# A helical minibinder against a bacterial response regulator

Target, a bacterial response regulator with CheY-like receiver and winged-helix DNA-binding domains (the sequence may cover just one domain): MREKYVLLVEDNPDDEELTIVALQENNIGNPVVVVRDGAEALDYLLGTETPHNLPVVVLLDLKLPKISGLEVLRRLRDHERTKFLPVVVLTSSREEEDRIQSYSLGANSYVRKPVDFGQFIEAVKQLGLYWLVWNEPPPQK

Starting minibinder, 85 residues: SSEALKALEKEYEELLEDFSKEIEKIYDSFSDEDELDLYEVLYIFSEVKAFLKEANADEVAEGKQALKDLKAEVAGFEARFKARQ

Predicted complex (target, then binder):
Amino acid sequence: MREKYVLLVEDNPDDEELTIVALQENNIGNPVVVVRDGAEALDYLLGTETPHNLPVVVLLDLKLPKISGLEVLRRLRDHERTKFLPVVVLTSSREEEDRIQSYSLGANSYVRKPVDFGQFIEAVKQLGLYWLVWNEPPPQK
Amino acid sequence: SSEALKALEKEYEELLEDFSKEIEKIYDSFSDEDELDLYEVLYIFSEVKAFLKEANADEVAEGKQALKDLKAEVAGFEARFKARQ
């Protein structure tokens, strides 16, 4: 059995807590691994000393210290192992989301912060990843 | 968007839903290679979705071709998965 986990790349502890609480209050059983800057994200995903199994999805804040989220995304898309890894970009407003989408950055989807369960499930569904995050059949529509 | 583009978007959503249901049935038997293969196919899904959202009325034929190619990608994945079993 493969470990199905979410990688959250977020430097703001309040945003981290809101995201994790939103998932936990809805009984998402997937582990959430948190890294707090772009260098940690790249070390985690691309490091050669202790390669990790890939997460099923990365929630990536673009505004990160050290290495920006845009640079993280670019590096992931340039690397053979991660070039197709599902990435959801976290944005701070609808205006920012619209601006960022026009750049064709290689993100799989976008979610505005604060992340809530409905937004997360919709993003996962749009990516075809609903079955990865939730081990039960999808809810009846 | 035009009515034709809306029909293509609906066809896209149905294809993704059907594919997701099939993956759910077999995911527990995936190798690392199967998982990386799946991620590439899902990335192609996301590229097609992005195209359909930005397409205008004179791009309907390109949208139809993109969906045809996407269906071929799904079939290709299924064949590769079976061959690796």
């Amino acid at each position: 059995m493969r470990e199905k986990y979410v990688l959250l790349v977020e430097d703001n502890p309040d945003d981290e807590e809101l995201t994790i609480v939103a998932l936990q209050e809805n009984n998402i059983g997937n582990p959430v691994v948190v890294v707090r800057d772009g260098a940690e994200a790249l070390d985690y995903l691309l490091g050669t000393e202790t390669p990790h199994n890939l997460p099923v999805v990365v929630l990536l804040d673009l505004k990160l210290p050290k290495i920006s989220g845009l640079e993280v995304l670019r590096r992931l898309r340039d690397h053979e192992r991660t070039k197709f890894l599902p990435v959801v970009v976290l944005t701070s407003s609808r205006e920012e989301e619209d601006r960022i989408q026009s750049y064709s950055l290689g993100a799989n989807s976008y979610v505005r912060k604060p992340v809530d369960f409905g937004q997360f499930i919709e993003a996962v569904k749009q990516l075809g990843l609903y079955w990865l995050v939730w081990n039960e059949p999808p809810p009846q529509k | 968007s035009s009515e034709a583009l809306k029909a293509l978007e609906k066809e896209y959503e149905e294809l993704l839903e059907d594919f997701s249901k099939e993956i759910e049935k077999i995911y527990d038997s995936f190798s690392d290679e199967d998982e990386l293969d799946l991620y590439e196919v899902l990335y192609i899904f996301s590229e097609v979705k992005a195209f359909l959202k930005e397409a205008n009325a004179d791009e309907v034929a390109e949208g139809k071709q993109a969906l045809k190619d996407l269906k071929a990608e799904v079939a290709g994945f299924e064949a590769r998965f079976k061959a690796r079993q």

The site combined a helical patch of the target, around G128, L129, W131 and L132, with loops carrying hydrophobic F84, L85 and P86 and basic R2 and K4. Binder helix 1 lay against W131, while helix 2 ran from R2 across the F84 loop.

All structures and binding changes here were computed, and none was measured in an experiment. Each round applied one or more swaps to the baseline, the best design up to that point.

## Charged positions along helix 2

Round 1 introduced E35F, which was predicted to be neutral and was not kept. The glutamate had formed a salt bridge with target R2, whereas the phenylalanine leaned against target K4. The new contact may have offset the lost charge pair.

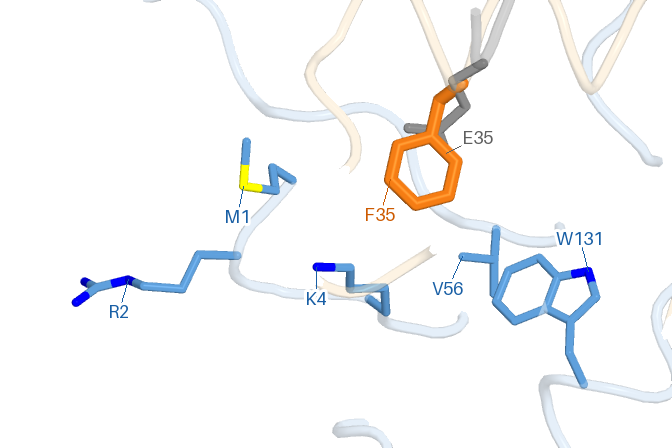
E35F near target M1, R2, K4, V56 and W131, with the old side chain gray, the new one orange and target residues blue. Throughout, dashed lines are the polar contacts of just the one model drawn; a bond that most other predictions lack is treated as absent in the text.

In round 2, K49R improved predicted binding and entered the baseline. Lysine had only grazed target Q126, but arginine rested against it, probably helped by its longer reach and broad guanidinium group.

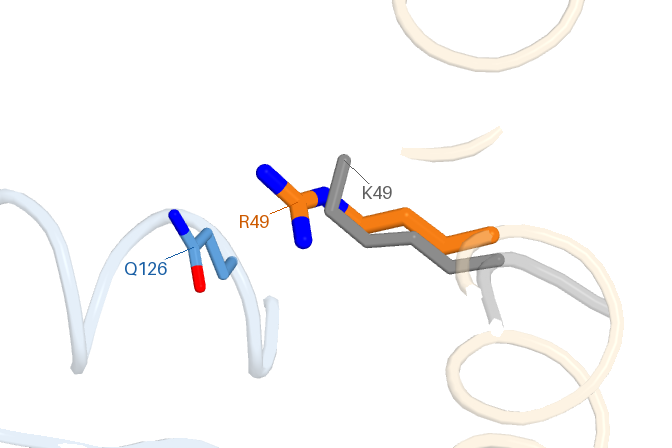
K49R beside target Q126.

Round 3, E40R, left predicted binding unchanged, and the baseline stood. Both side chains lay against target F84, suggesting that this contact depended little on charge.

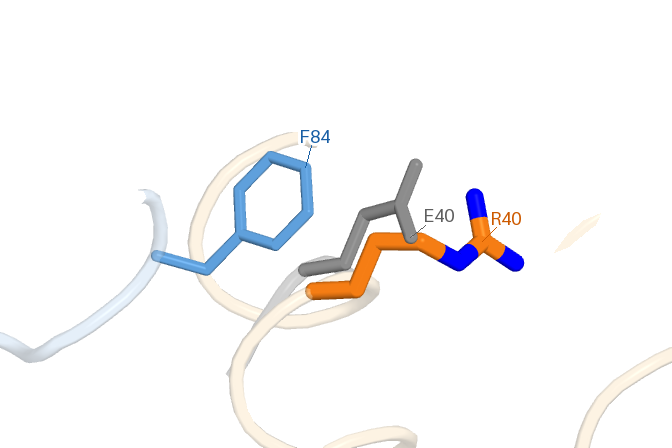
E40R beside target F84.

Round 4 paired E35P with K53E; predicted affinity decreased sharply, and both were dropped. Binder E35 had paired with target R2, while K53 had no stable partner. The variant could not be placed reliably on the target. Proline may have distorted helix 2, but the charge reversal could also have contributed.

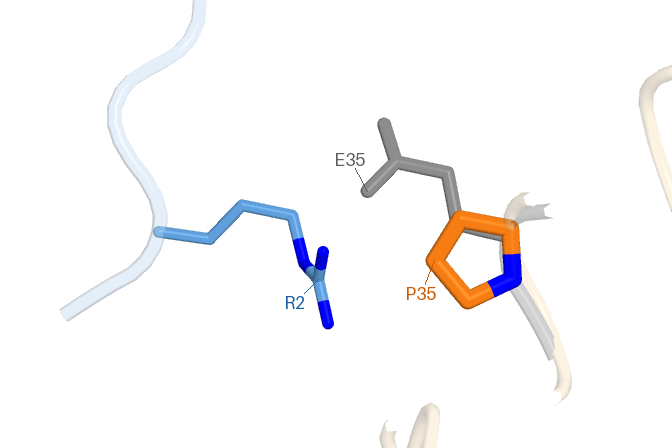
E35P near target R2, with the variant laid onto the earlier design's pose.

## The helices and the hydrophobic patches

In round 5, S20Y and I23V together underperformed in silico and were discarded. On helix 1, S20 had hydrogen-bonded to the backbone of target G128, and I23 had touched target W131. The variant's binding position was uncertain. A tyrosine may be too bulky where serine approached the backbone so closely, though its effect was not isolated.

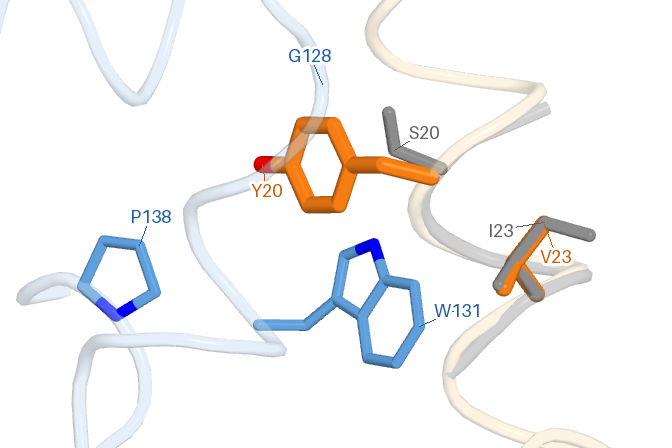
S20Y and I23V with target G128, W131 and P138.

Round 6 tried E54K, with a neutral predicted effect, so the baseline remained. Neither residue at this helix 2 position engaged the target consistently. Some contacts with target R2 disappeared elsewhere, at no apparent cost.

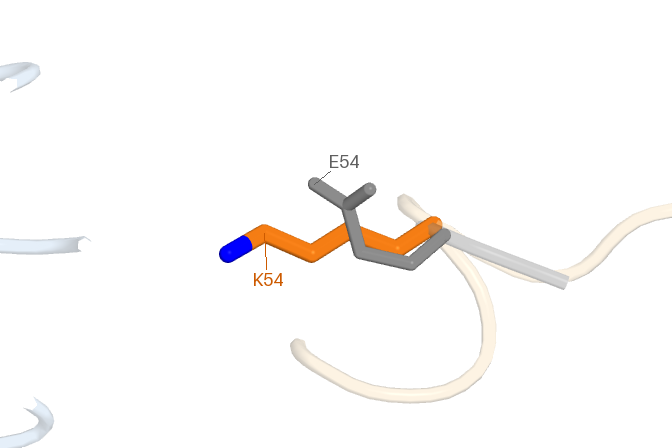
E54K, with no target residue close enough to be drawn.

Y43F, in round 7, was predicted to be neutral and was not adopted. The helix 2 ring stayed against target F84 and also reached R77, so the tyrosine hydroxyl appeared dispensable.

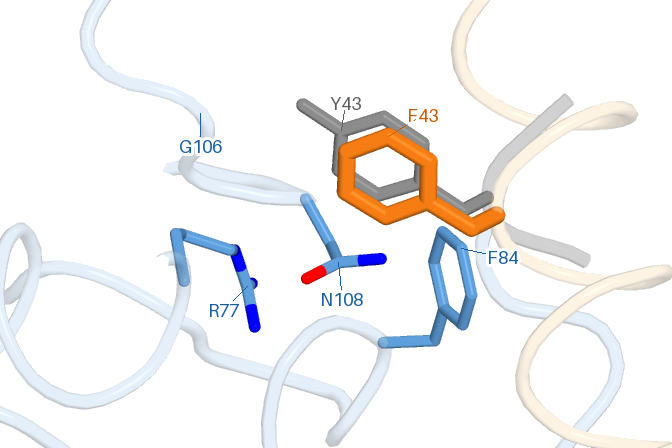
Y43F with target R77, F84, G106 and N108.

Round 8 combined S20F and L42Q, which reduced predicted binding and were set aside. Binder F20 touched target G128 and W131 but lacked serine's backbone hydrogen bond. On helix 2, Q42 still met target L129, now placing a polar amide by a hydrophobic side chain. Either change could explain the loss.

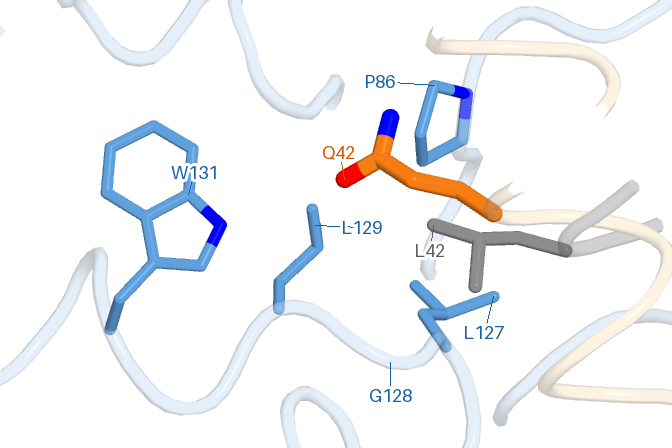
L42Q among target P86, L127, G128, L129 and W131.

Round 9 combined E24M and Y39F, which increased predicted affinity and were both carried forward. On helix 1, methionine kept the contact with target W131, replacing a charge with a nonpolar chain suited to the indole ring. On helix 2, F39 retained target F84, L85 and P86 and added L54. Both swaps plausibly matched their hydrophobic surroundings better, but neither was tested alone.

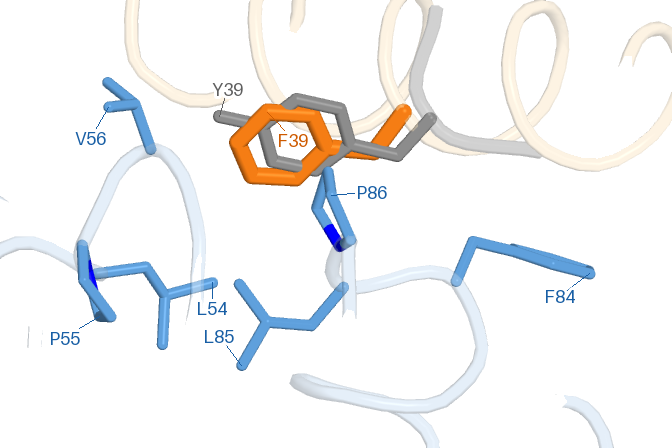
Y39F among target L54, P55, V56, F84, L85 and P86.

For Y43D with K53D, in round 10, the predicted effect was strongly negative, and the pair was rejected. Binder Y43 had contacted target R77, F84 and G106, while K53 had no lasting contact; the variant gave no dependable binding arrangement. A short, charged aspartate may suit F84 poorly. However, this round and round 4 both made position 53 acidic, so that change remained a suspect too.

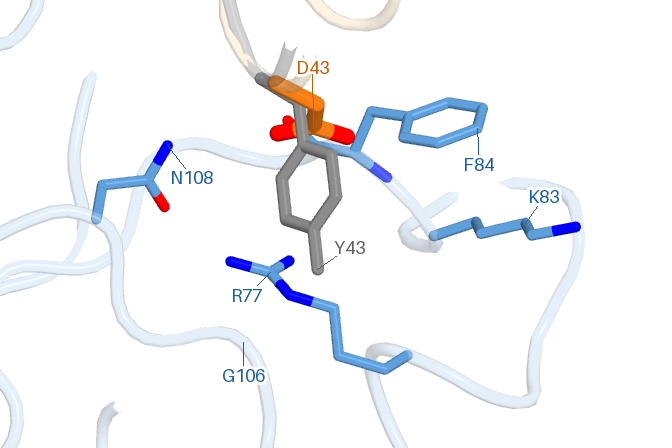
Y43D near target R77, K83, F84, G106 and N108, with the variant laid onto the earlier design's pose.

## The target's N-terminus and the ends of helix 1

Round 11 brought E35Q, which was predicted to be beneficial and joined the baseline. On helix 2, the salt bridge to target R2 became a hydrogen bond, and glutamine also touched target L54 and bonded to its backbone. An amide can donate hydrogen bonds as well as accept them, which may explain its advantage over both glutamate and phenylalanine. Elsewhere, binder Y27 and F39 gained contact with target V56, and L36 with target R81.

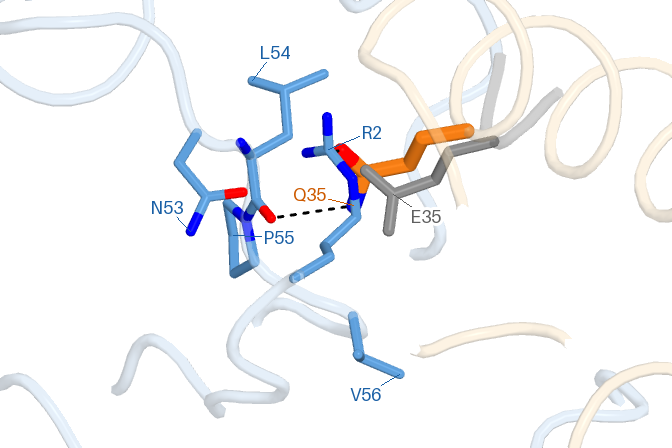
E35Q with target R2, N53, L54, P55 and V56.

Predicted binding was unchanged by F30R in round 12, and the swap was not retained. This residue, in the loop between the helices, kept its backbone hydrogen bond to target R2. Arginine added contact with R2 but brought like charges together, effects that may have cancelled.

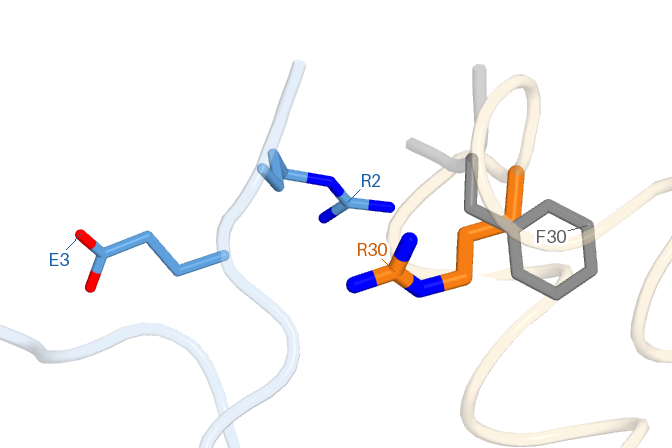
F30R near target R2 and E3.

Round 13, Y12L, was neutral in silico and left the baseline in place. The helix 1 tyrosine had only brushed target Q126, and leucine found no regular partner, consistent with a position at the rim.

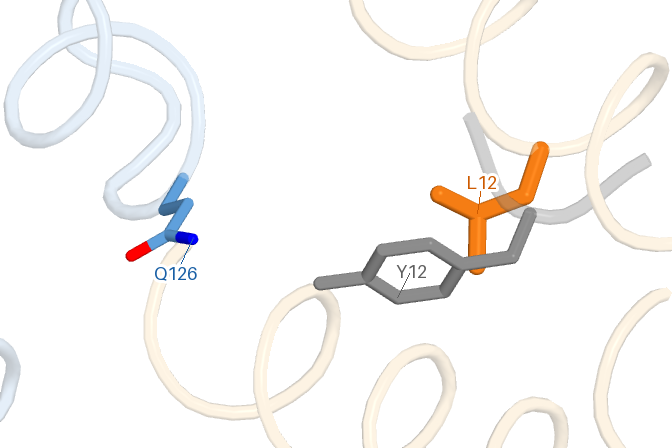
Y12L near target Q126.

In round 14, Y27Q with E40A was predicted to be deleterious and was not kept. On helix 1, Y27 had spanned target R2, K4, V56 and L132, whereas glutamine reached only K4. The hydrogen bonds from binder F30 to target R2 and from Q35 to target L54 also vanished. Since A40 still touched target F84, and that position had tolerated arginine, the missing ring was the likelier cause.

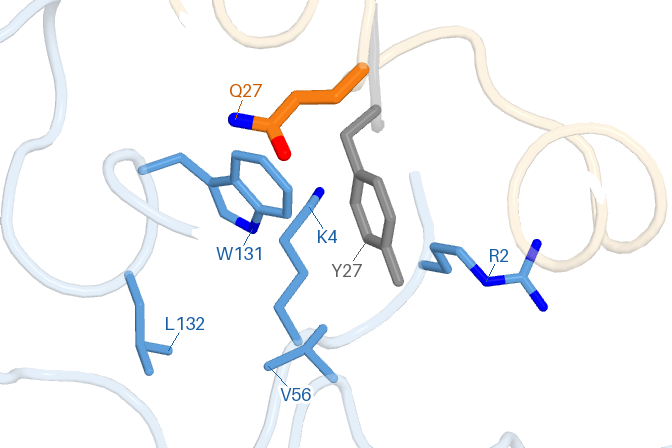
Y27Q with target R2, K4, V56, W131 and L132.

Round 15 tested Y12F, and predicted affinity held level, so tyrosine stayed. Like leucine, phenylalanine lost the faint contact with target Q126, which again seemed to matter little.

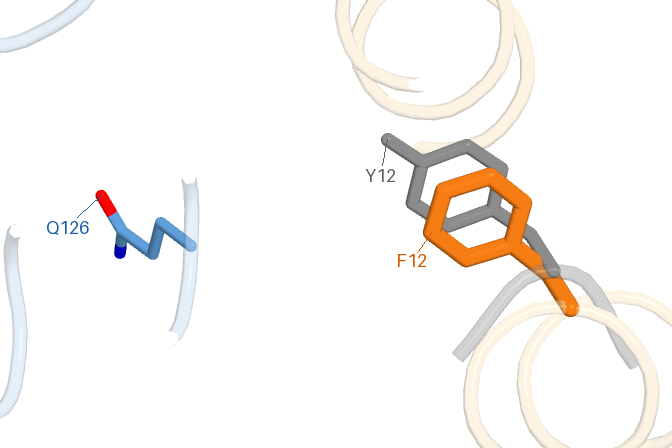
Y12F near target Q126.

With F30Q, in round 16, predicted affinity decreased, and phenylalanine was retained. The loop's backbone bond to target R2 survived, so the local contact did not explain the result. The effect may have been indirect, as binder S20 and Q35 lost their hydrogen bonds to the backbones of target G128 and L54.

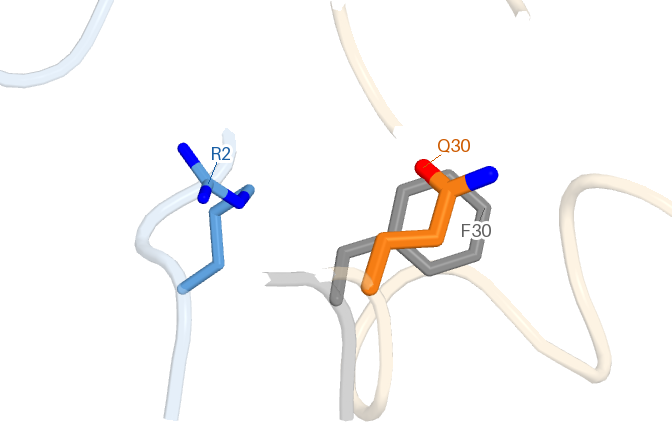
F30Q beside target R2.

Round 17's swap, Y27N, underperformed in silico and was discarded. Asparagine hydrogen-bonded to target K4 and touched W131, but gave up the ring's contacts with R2, V56 and L132. This single swap supported the reading of round 14: a small polar group apparently could not replace broad aromatic coverage.

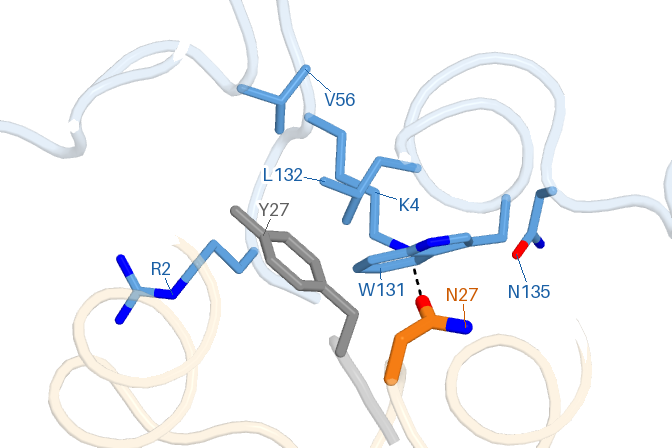
Y27N with target R2, K4, V56, W131, L132 and N135.

## Around target L132 and N108

Round 18 paired I23T with Y43Q; the predicted effect was neutral, and neither was adopted. On helix 1, threonine lost isoleucine's contact with target L132. On helix 2, glutamine stayed against target F84 and added a hydrogen bond to N108. A loss and a gain may have balanced, or both may have been minor.

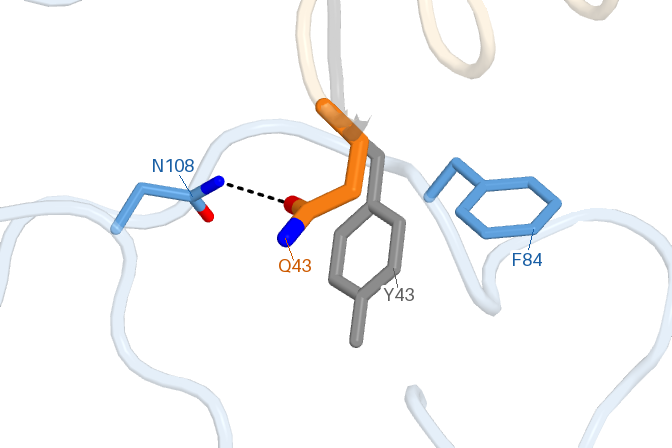
Y43Q with target F84 and N108.

In round 19, S46Q outperformed the baseline in silico and was kept. From helix 2, serine had scarcely reached target N108. Glutamine hydrogen-bonded to it and lay against both N108 and L127, suggesting that the longer side chain bridged a gap.

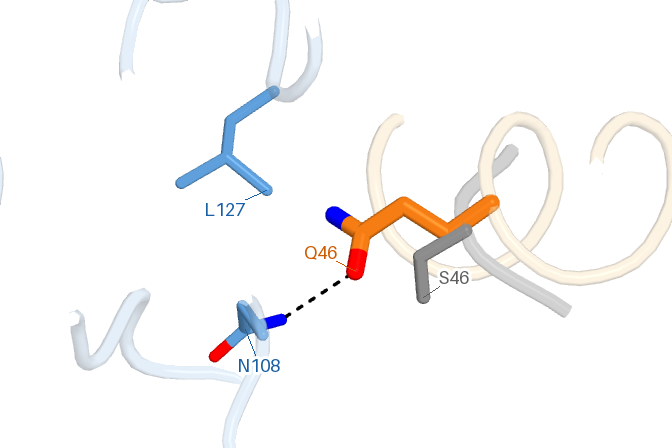
S46Q with target N108 and L127.

## The whole interface

The best design carried E24M, E35Q, Y39F, S46Q and K49R. Its predicted binding was greatly improved over the start, and its interface was modelled with confidence.

Final sequence: SSEALKALEKEYEELLEDFSKEIMKIYDSFSDEDQLDLFEVLYIFQEVRAFLKEANADEVAEGKQALKDLKAEVAGFEARFKARQ

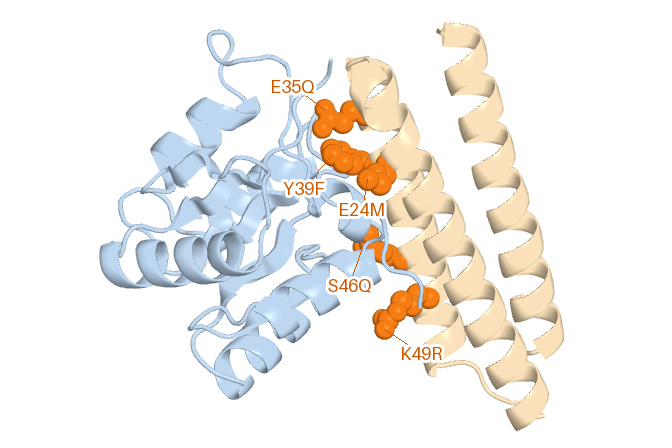
The final complex, with the target pale blue, the binder pale orange and side chains that differ from the start as orange spheres.

Against this target, the predictions favored nonpolar and aromatic coverage of the hydrophobic patches. The clearest case was binder Y27, whose ring stretched from target R2 and K4 to V56 and L132. Binder F39 by the target's F84 loop and M24 on W131 were favored as a pair, while L42 covered target L129. Around these, the predictions preferred long polar side chains: glutamine at 35 for target R2 and the L54 backbone, glutamine at 46 for N108, and arginine at 49 for Q126. Binder positions 12, 40 and 54 tolerated the single swaps tried, and 43 did not strictly need a ring.

The predictions disfavored amides in place of the rings at binder positions 27 and 30. With less certainty, because these swaps came in pairs, they also argued against bulky aromatics at 20, proline at 35, glutamine at 42, aspartate at 43 and an acidic residue at 53.